Student: The target comes from a polymer-forming cytoskeletal protein of Treponema, with this sequence: MKKSNKNKEKNVTVLGKETVFDGVMKFSETLQIDGKFNGAIDSQGALIISKTADCRVQYVKAASIVVEGAVAGSLSAVDKVDLKPQSSVRGDITAGRIRIADNVSFEGSVKMIRNSGFTEKNLFSISSGQLKEQLTRQ

The starting design is a 67-residue minibinder: SDTTPLDIELDDEPQTVELVRQGNDYVYDFVFNGNDYRFIARPRGDYHDLYRYKNGERQIRARYERQ

Computed backbone of the complex, before any changes:
Amino acid sequence: MKKSNKNKEKNVTVLGKETVFDGVMKFSETLQIDGKFNGAIDSQGALIISKTADCRVQYVKAASIVVEGAVAGSLSAVDKVDLKPQSSVRGDITAGRIRIADNVSFEGSVKMIRNSGFTEKNLFSISSGQLKEQLTRQ
Amino acid sequence: SDTTPLDIELDDEPQTVELVRQGNDYVYDFVFNGNDYRFIARPRGDYHDLYRYKNGERQIRARYERQ
């Protein structure tokens, strides 16, 4: 698979692996957290909690949240919360859509924002997406 | 009732499974890609407690509030 067209760059702020942030973070586009975060996030944009991240929040409000690392606290996303493999979430999730991969550790409450289509199906479905990506290449 | 159907997806393949009542729980055990999974749904009035185990280890404990 050779390179697709280069996508337009968005403003992405990265809090690096060695960053320890304490406080309230506000942003409008994309924030990626690679380090330790303590506090709250209030955003209209996208949040990526990467594999190296360890977040403890009173709340996160965002348009979308992708979790690859560890987070404790309340997550609220108008659009989607996506829990990737090996991620760990302790706390409550409120989202328009939720996707939880295999090999996730999640404990807490789930509340769906409108559109009651999300039920036990999302929590009991199994996806091995990374293996499927390899098989699709062949 | 003794069973209740649930539509799920296993690697994007839709399936309908039958959760079997065991006391206050509705349980479905299955093997997928060489792993033992257990789904448990426990009704609690206004919400359900939902559990997913893989090879005996809990992956998910979720309290789901119905809308």

Where do they meet?

Tutor: The binder's first strand pairs with the target backbone at Ile126, and its sixth runs along target Phe106, Gly108 and Val110. Between them, binder side chains cover the target's hydrophobic Phe124 and Ile126 and reach its acidic Asp102. All structures and outcomes here are computed predictions, with no binding measurements behind them.

Student: The starting design is our template, then. Binder Tyr51 grazes target Phe124, and Ile60 rests on target Ile100 and Phe106. Do Tyr51 to Leu and Ile60 to Met leave predicted binding intact?

Tutor: Yes, essentially untouched, and the template stays. Leu51 remains peripheral, while Met60 keeps target Ile100 and trades Phe106 for Leu123 and Phe124, apparently an even exchange of hydrophobic contacts.

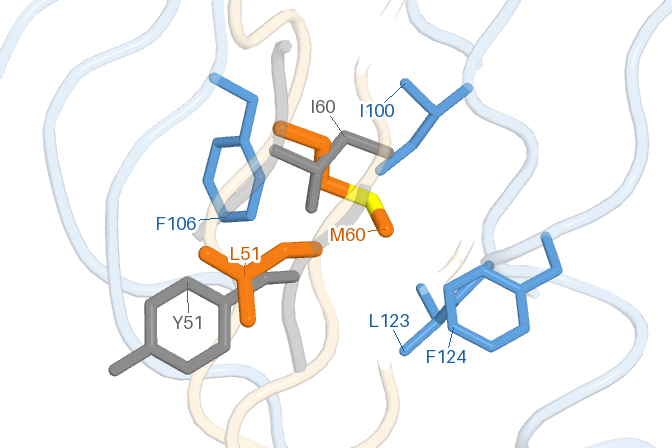
Ile60 to Met and Tyr51 to Leu, with old side chains gray, new ones orange, and target Ile100, Phe106, Leu123 and Phe124 blue. Only one of the repeated predictions is pictured each time, with dashes for its possible hydrogen bonds; the text counts only contacts that most of the models share.

Student: Binder Arg52 hydrogen-bonds to the target backbone at Ala101, Leu123 and Ser125 and touches Ile126. Binder Tyr64 contacts target Val110, Phe118 and Thr119. Is the variant with Arg52 to Lys and Tyr64 to Arg predicted to bind more strongly?

Tutor: Yes, it is predicted stronger and becomes the template. The pose shifts: Lys52 forms a salt bridge with target Asp102, Arg64 keeps only target Val110, and binder Glu9 pairs with target Arg99. The new charge pairs may outweigh the lost hydrogen bonds, though neither replacement can be credited alone.

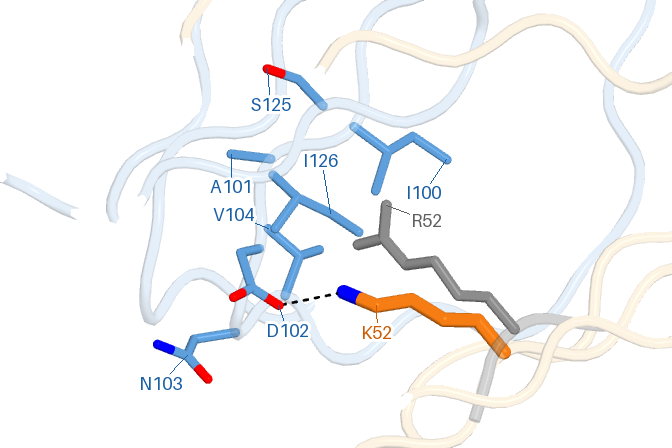
Arg52 to Lys near target Ala101, Asp102, Ser125 and Ile126.

Student: Binder Phe39 lies against target Phe124 and Ile126, while Lys54 bonds with target Asp102 and Asn103. Would Phe39 to Trp with Lys54 to Ser give me a better predicted binder?

Tutor: No, a far worse one, with no reliable placement on the target. Tryptophan may crowd the hydrophobic patch, and serine cannot supply lysine's salt bridge.

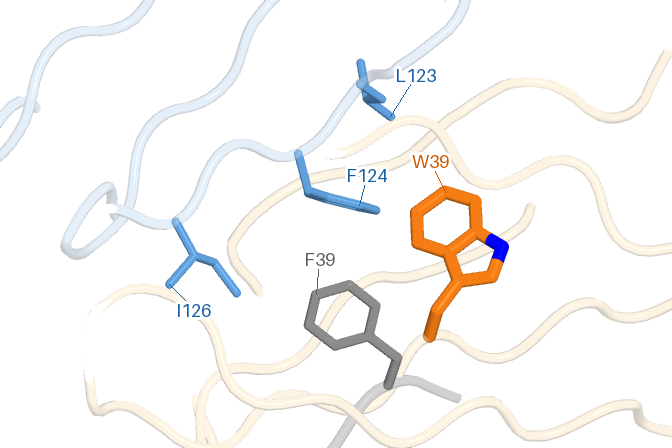
Phe39 to Trp, overlaid on the earlier pose, beside target Leu123, Phe124 and Ile126.

Student: Binder Gln59 hydrogen-bonds to target Asn103 and pairs backbones with target Phe106, which binder Ala62 also touches. Do Gln59 to Leu and Ala62 to Leu leave predicted binding intact?

Tutor: No, they impair it. Leu59 keeps the backbone pairing but loses the side-chain bond, while Leu62 adds target Val110. Binder Leu6, Asp7 and Glu9 also lose contacts, and these losses may outweigh new backbone bonds near the binder's tail.

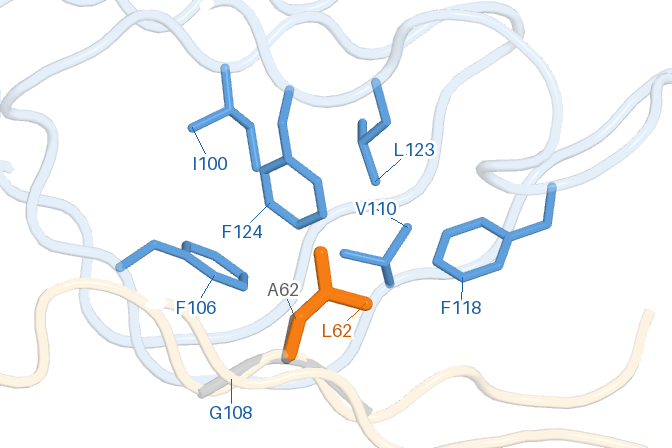
Ala62 to Leu among target Phe106, Val110, Leu123 and Phe124.

Student: Binder Asp11 pairs with the target backbone at Ile126 and hydrogen-bonds to target Ser127, Ser128 and Lys132. Is Asp11 to Ser, with Gln59 to Trp beside target Asn103, expected to bind more strongly than the template?

Tutor: No, the prediction is much weaker, and no convincing complex forms. Serine may be too short to maintain aspartate's network, and tryptophan may fit poorly in glutamine's polar site.

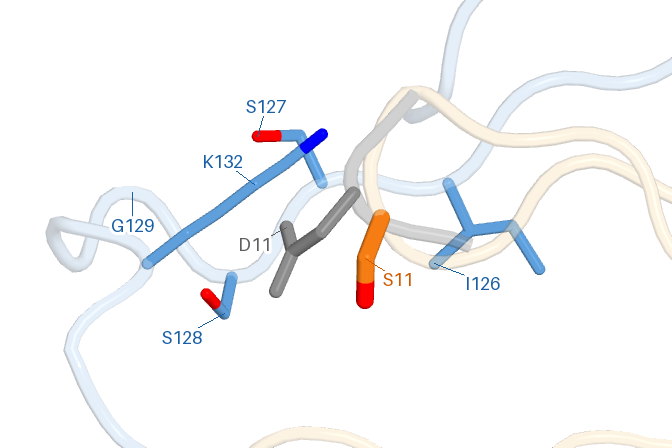
Asp11 to Ser, overlaid on the earlier pose, near target Ile126, Ser127, Ser128 and Lys132.

Student: Binder Asp12 makes a salt bridge with target Arg99, and Phe32 leans on target Ile126 and Ser128. Would Asp12 to Gly with Phe32 to Asp give me a better predicted binder?

Tutor: No, an equivalent one, so the template stays. Gly12 only brushes target Arg99, and Asp32 has no steady partner. That suggests the old salt bridge and aromatic contact are dispensable.

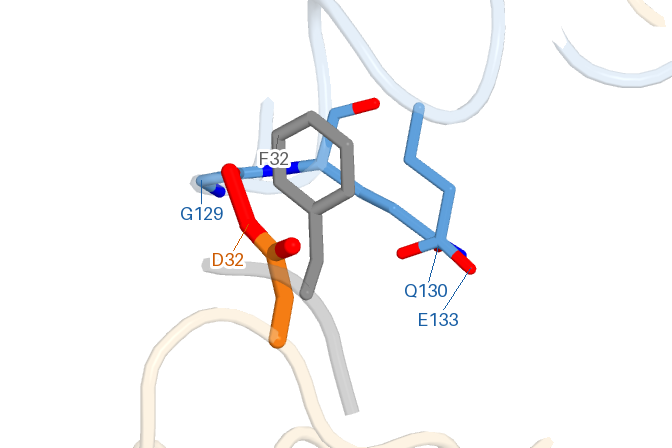
Phe32 to Asp, with the old binder overlaid on the new pose, near target Gly129, Gln130 and Glu133.

Student: Binder Ile8 sits against target Phe124, and Glu13 forms a salt bridge with target Lys132. Does predicted binding survive Ile8 to Arg and Glu13 to Phe?

Tutor: No, it suffers badly, and the binder's position becomes uncertain. Putting a charge against an aromatic patch and removing a charge pair are both plausible causes.

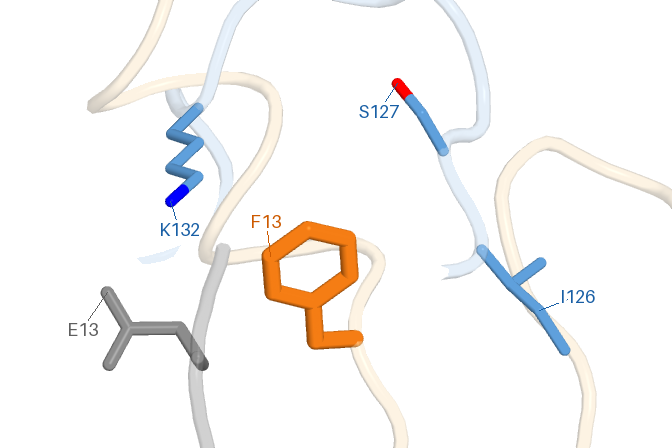
Glu13 to Phe, overlaid on the earlier pose, near target Ile126, Ser127 and Lys132.

Student: Binder Glu9 bonds with target Arg99, Asn122 and Ser125, and pairs backbones with target Phe124 and Ile126. Is Glu9 to Gln, with Ile8 to Phe beside target Phe124, a stronger binder in the model?

Tutor: No, it is modelled as weaker. Phe8 reaches both target Phe124 and Ile126, and Gln9 keeps the backbone pairing, but the salt bridge and the Ser125 hydrogen bond disappear. The extra hydrophobic contact seemingly fails to compensate.

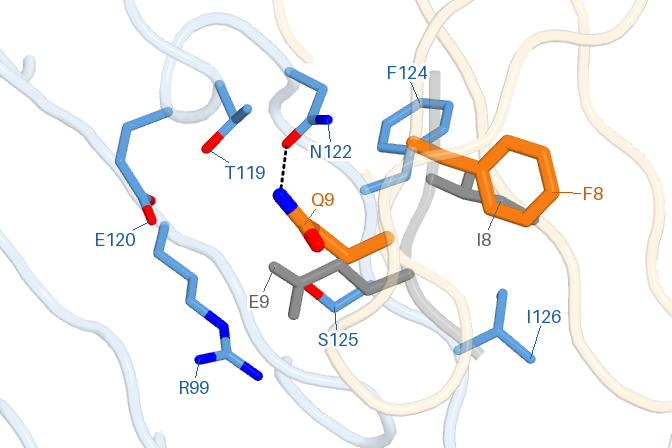
Glu9 to Gln and Ile8 to Phe near target Arg99, Asn122, Phe124 and Ile126.

Student: Binder Asp11 holds the target loop around Ser128, and Ile60 touches target Ile100, Phe106 and Phe124. Would ordering Asp11 to Asn with Ile60 to Phe be expected to give me a better binder?

Tutor: No, a far worse one is predicted. Phe60 adds target Leu123, but Asn11 retains only its backbone pairing with target Ile126. The loop may need aspartate's charged hydrogen-bond acceptors, or the larger ring may disturb the fit.

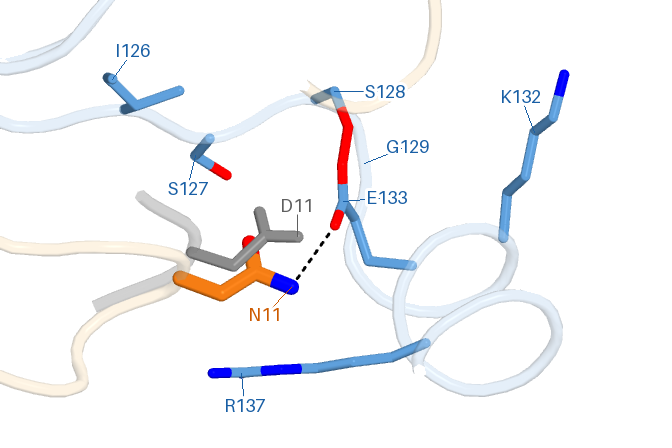
Asp11 to Asn beside target Ile126, Ser127, Ser128 and Lys132.

Student: Binder Asp7 touches target Asn122, and Glu9 links target Arg99 with the stretch around Ser125. Do Asp7 to Tyr and Glu9 to Trp leave predicted binding intact?

Tutor: No, they impair it. The pose shifts, with Tyr7 and Trp9 pairing along the target backbone at Ile98, Ile100 and Asp102. Binder Asp11 loses its bonds to the backbone of target Ile126 and Ser128, so the new strand pairing appears a poorer substitute.

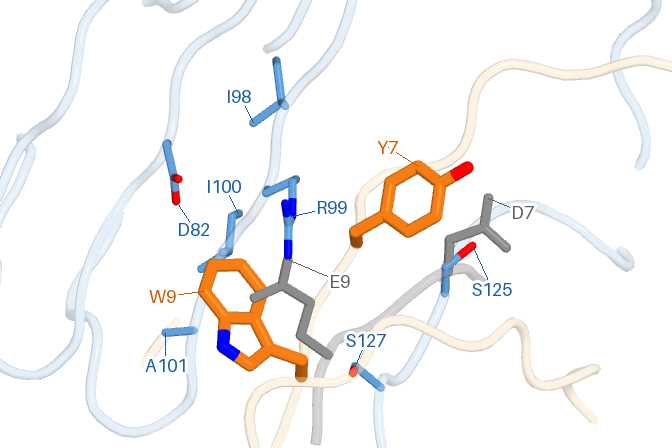
Glu9 to Trp and Asp7 to Tyr, with the old binder overlaid on the new pose, near target Ile98, Arg99 and Ile100.

Student: Binder Asn33 hydrogen-bonds to the backbone of target Ser128. Binder Tyr37 bonds with target Asp102 and covers Ile126. Is Asn33 to Leu with Tyr37 to Gln predicted to be stronger?

Tutor: No, far weaker, with no dependable pose. Tyrosine offers a hydroxyl to the acid and a ring to the hydrophobic residue, a double role glutamine probably cannot fill. Leucine also lacks asparagine's polar group.

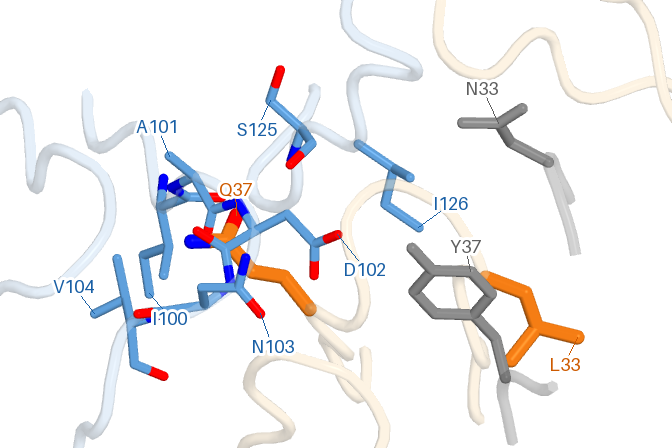
Tyr37 to Gln and Asn33 to Leu, overlaid on the earlier pose, near target Asp102 and Ile126.

Student: Binder Ile8 contacts target Phe124, while Gln67 hardly reaches target Met112. Would Ile8 to Gln with Gln67 to Tyr give me a better predicted binder?

Tutor: No, a much worse one that the model cannot place with confidence. As with arginine earlier, a polar residue at binder position 8 may suit target Phe124 poorly, though neither design isolates that replacement.

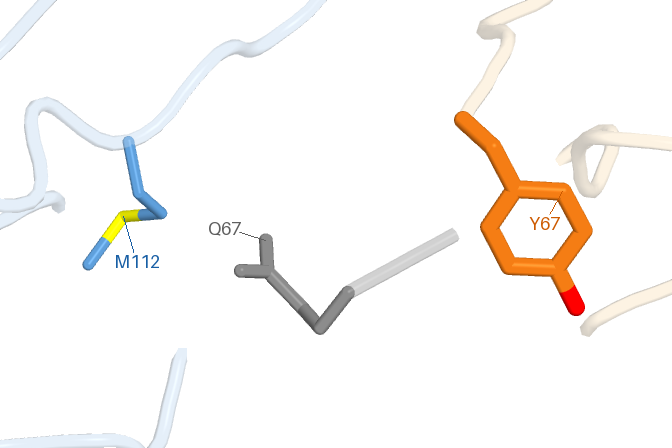
Gln67 to Tyr, overlaid on the earlier pose, beside target Met112.

Student: Return to binder Phe39, on target Phe124 and Ile126, and binder Lys54, on target Asp102 and Asn103. Do Phe39 to Leu and Lys54 to Ile preserve predicted binding?

Tutor: No, they severely impair it, leaving no trustworthy pose. Leucine may underfill the ring's space, and isoleucine offers the target's acid no countercharge.

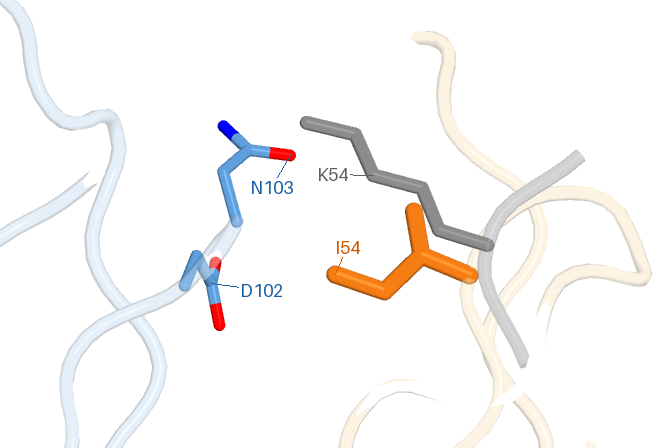
Lys54 to Ile near target Asp102 and Asn103.

Student: Binder Asn33 meets target Ser128, and Ala62 touches target Phe106. Is the variant with Asn33 to Asp and Ala62 to Met a stronger predicted binder?

Tutor: Yes, stronger, and it becomes the template. Asp33 stays against target Ser128 and bonds to the backbone of Gly129. Met62 spans target Phe106, Val110 and Leu123. Its flexible chain plausibly fills hydrophobic space that alanine leaves open, although Asp33 may contribute too.

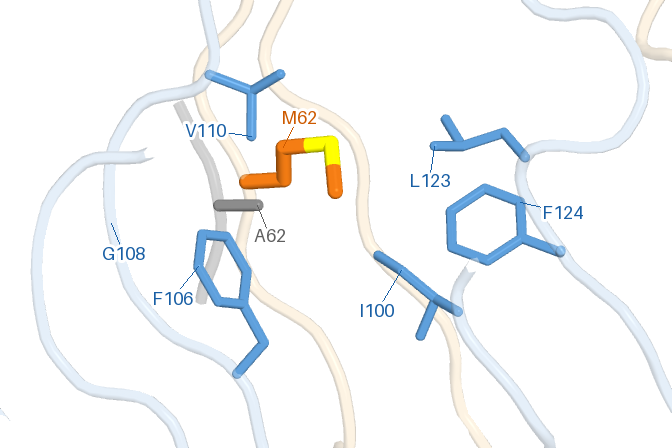
Ala62 to Met among target Phe106, Val110, Leu123 and Phe124.

Student: Binder Leu50 now just skims target Leu123, and Lys52 pairs with target Asp102. Would Leu50 to Asn with Lys52 to Leu be expected to give me a better binder?

Tutor: No, a far worse one is predicted, without a credible docking position. Leu52 cannot form the salt bridge, and Asn50 brings a polar group near hydrophobic surface. Either could be responsible.

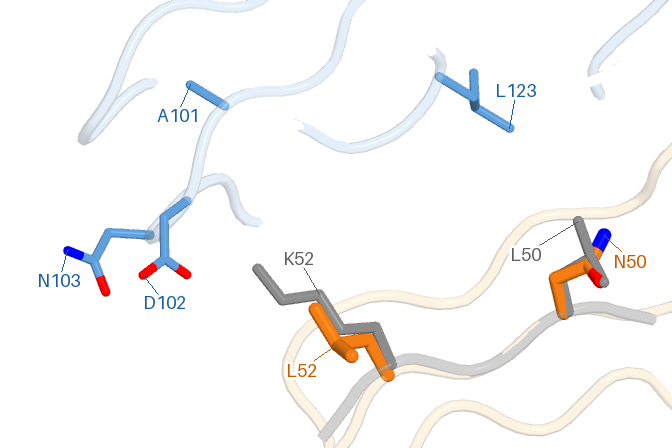
Lys52 to Leu and Leu50 to Asn, overlaid on the earlier pose, near target Asp102 and Leu123.

Student: Binder Phe39 covers target Phe124 and Ile126, and Ile60 now meets target Val104, Phe106 and Phe124. Do Phe39 to Tyr and Ile60 to Asn leave predicted binding intact?

Tutor: No, they weaken it. Both keep target Phe124, but Tyr39 loses target Ile126 and Asn60 loses target Phe106. A new hydrogen bond from Asn60 to the backbone of target Val104 apparently cannot repay the lost packing.

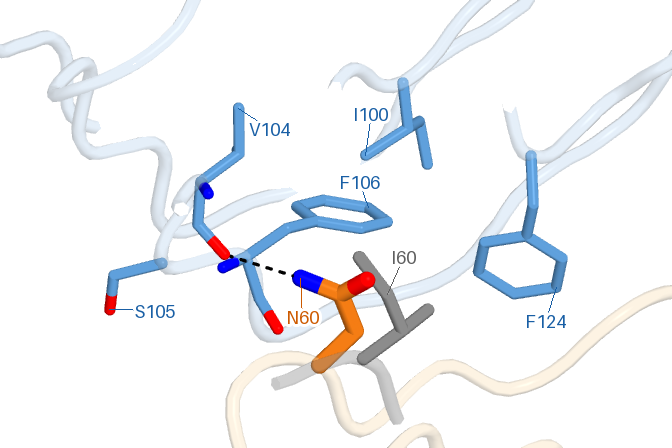
Ile60 to Asn near target Val104, Phe106 and Phe124.

Student: Binder Phe32 lies along target Ile126, Ser127 and Ser128, while His48 has no lasting target contact. Is Phe32 to His with His48 to Gln predicted to be stronger?

Tutor: Yes, stronger, and both replacements enter the template. His32 only grazes those target residues, and Gln48 still has no steady partner. The contacts do not explain this gain.

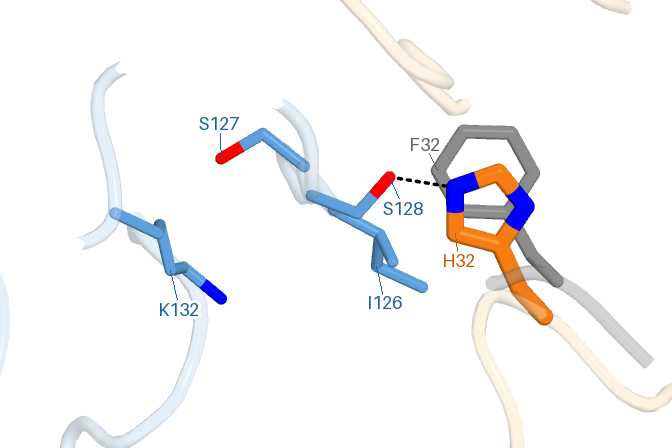
Phe32 to His beside target Ile126, Ser127, Ser128 and Lys132.

Student: Binder Lys54 makes a salt bridge with target Asp102, and both it and binder Gln59 hydrogen-bond to target Asn103. Would Lys54 to Ile with Gln59 to Glu give me a better predicted binder?

Tutor: No, a far worse one. Ile54 still touches target Asp102 without balancing its charge, and Glu59 brings another negative charge close by. Repulsion probably takes the place of attraction.

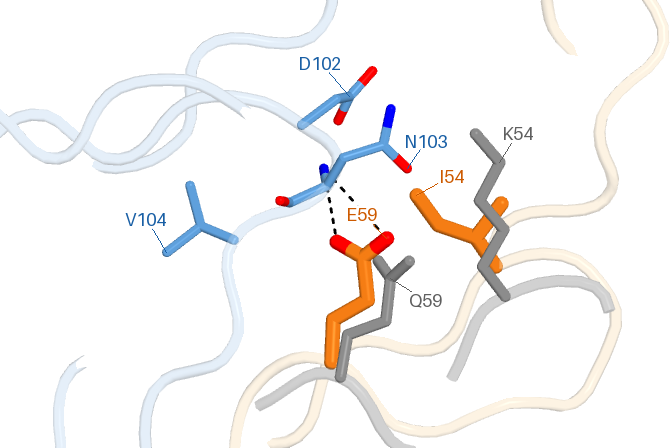
Gln59 to Glu and Lys54 to Ile near target Asp102, Asn103 and Val104.

Student: Which design comes out best overall?

Tutor: The template carrying Phe32 to His, Asn33 to Asp, His48 to Gln, Arg52 to Lys, Ala62 to Met and Tyr64 to Arg. It is predicted to bind far better than the start, with a confidently modelled interface: SDTTPLDIELDDEPQTVELVRQGNDYVYDFVHDGNDYRFIARPRGDYQDLYKYKNGERQIRMRRERQ

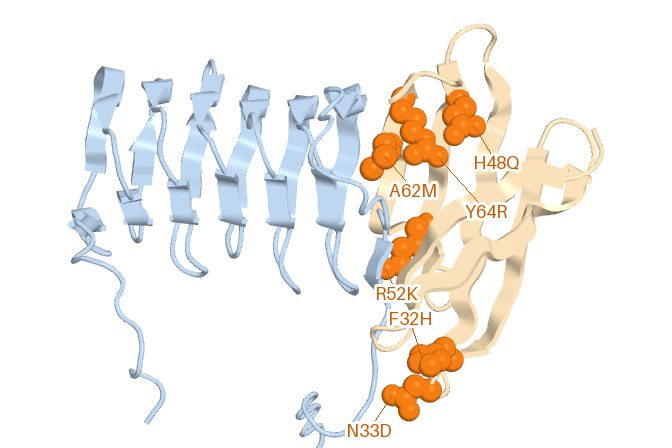
The final complex, with the target pale blue, the binder pale orange, and side chains that differ from the start as orange spheres.

Student: What does this target want from a binder?

Tutor: The predictions favor backbone pairing on both sides: binder positions 9 and 11 with target Phe124 and Ile126, and binder positions 59, 61 and 63 with target Phe106, Gly108 and Val110. Side-chain preferences are less certain, because the replacements come in pairs.

Over the target's Phe106, Val110, Leu123, Phe124 and Ile126, the favored binder has well-fitted hydrophobic residues: Phe39, Ile60 and the long, flexible Met62. Around target Asp102 and Asn103, it has positive Lys52 and Lys54, with Tyr37 and Gln59 for hydrogen bonds. It keeps acidic Glu9 for target Arg99 and Asp11 for the target's Ser128 loop, while position 32 tolerates polar residues.

The predictions argue against removing either lysine, adding an acid beside target Asp102, making binder positions 8 or 60 polar, resizing Phe39, or placing bulky aromatics at positions 7 and 9, where they may redirect the strand.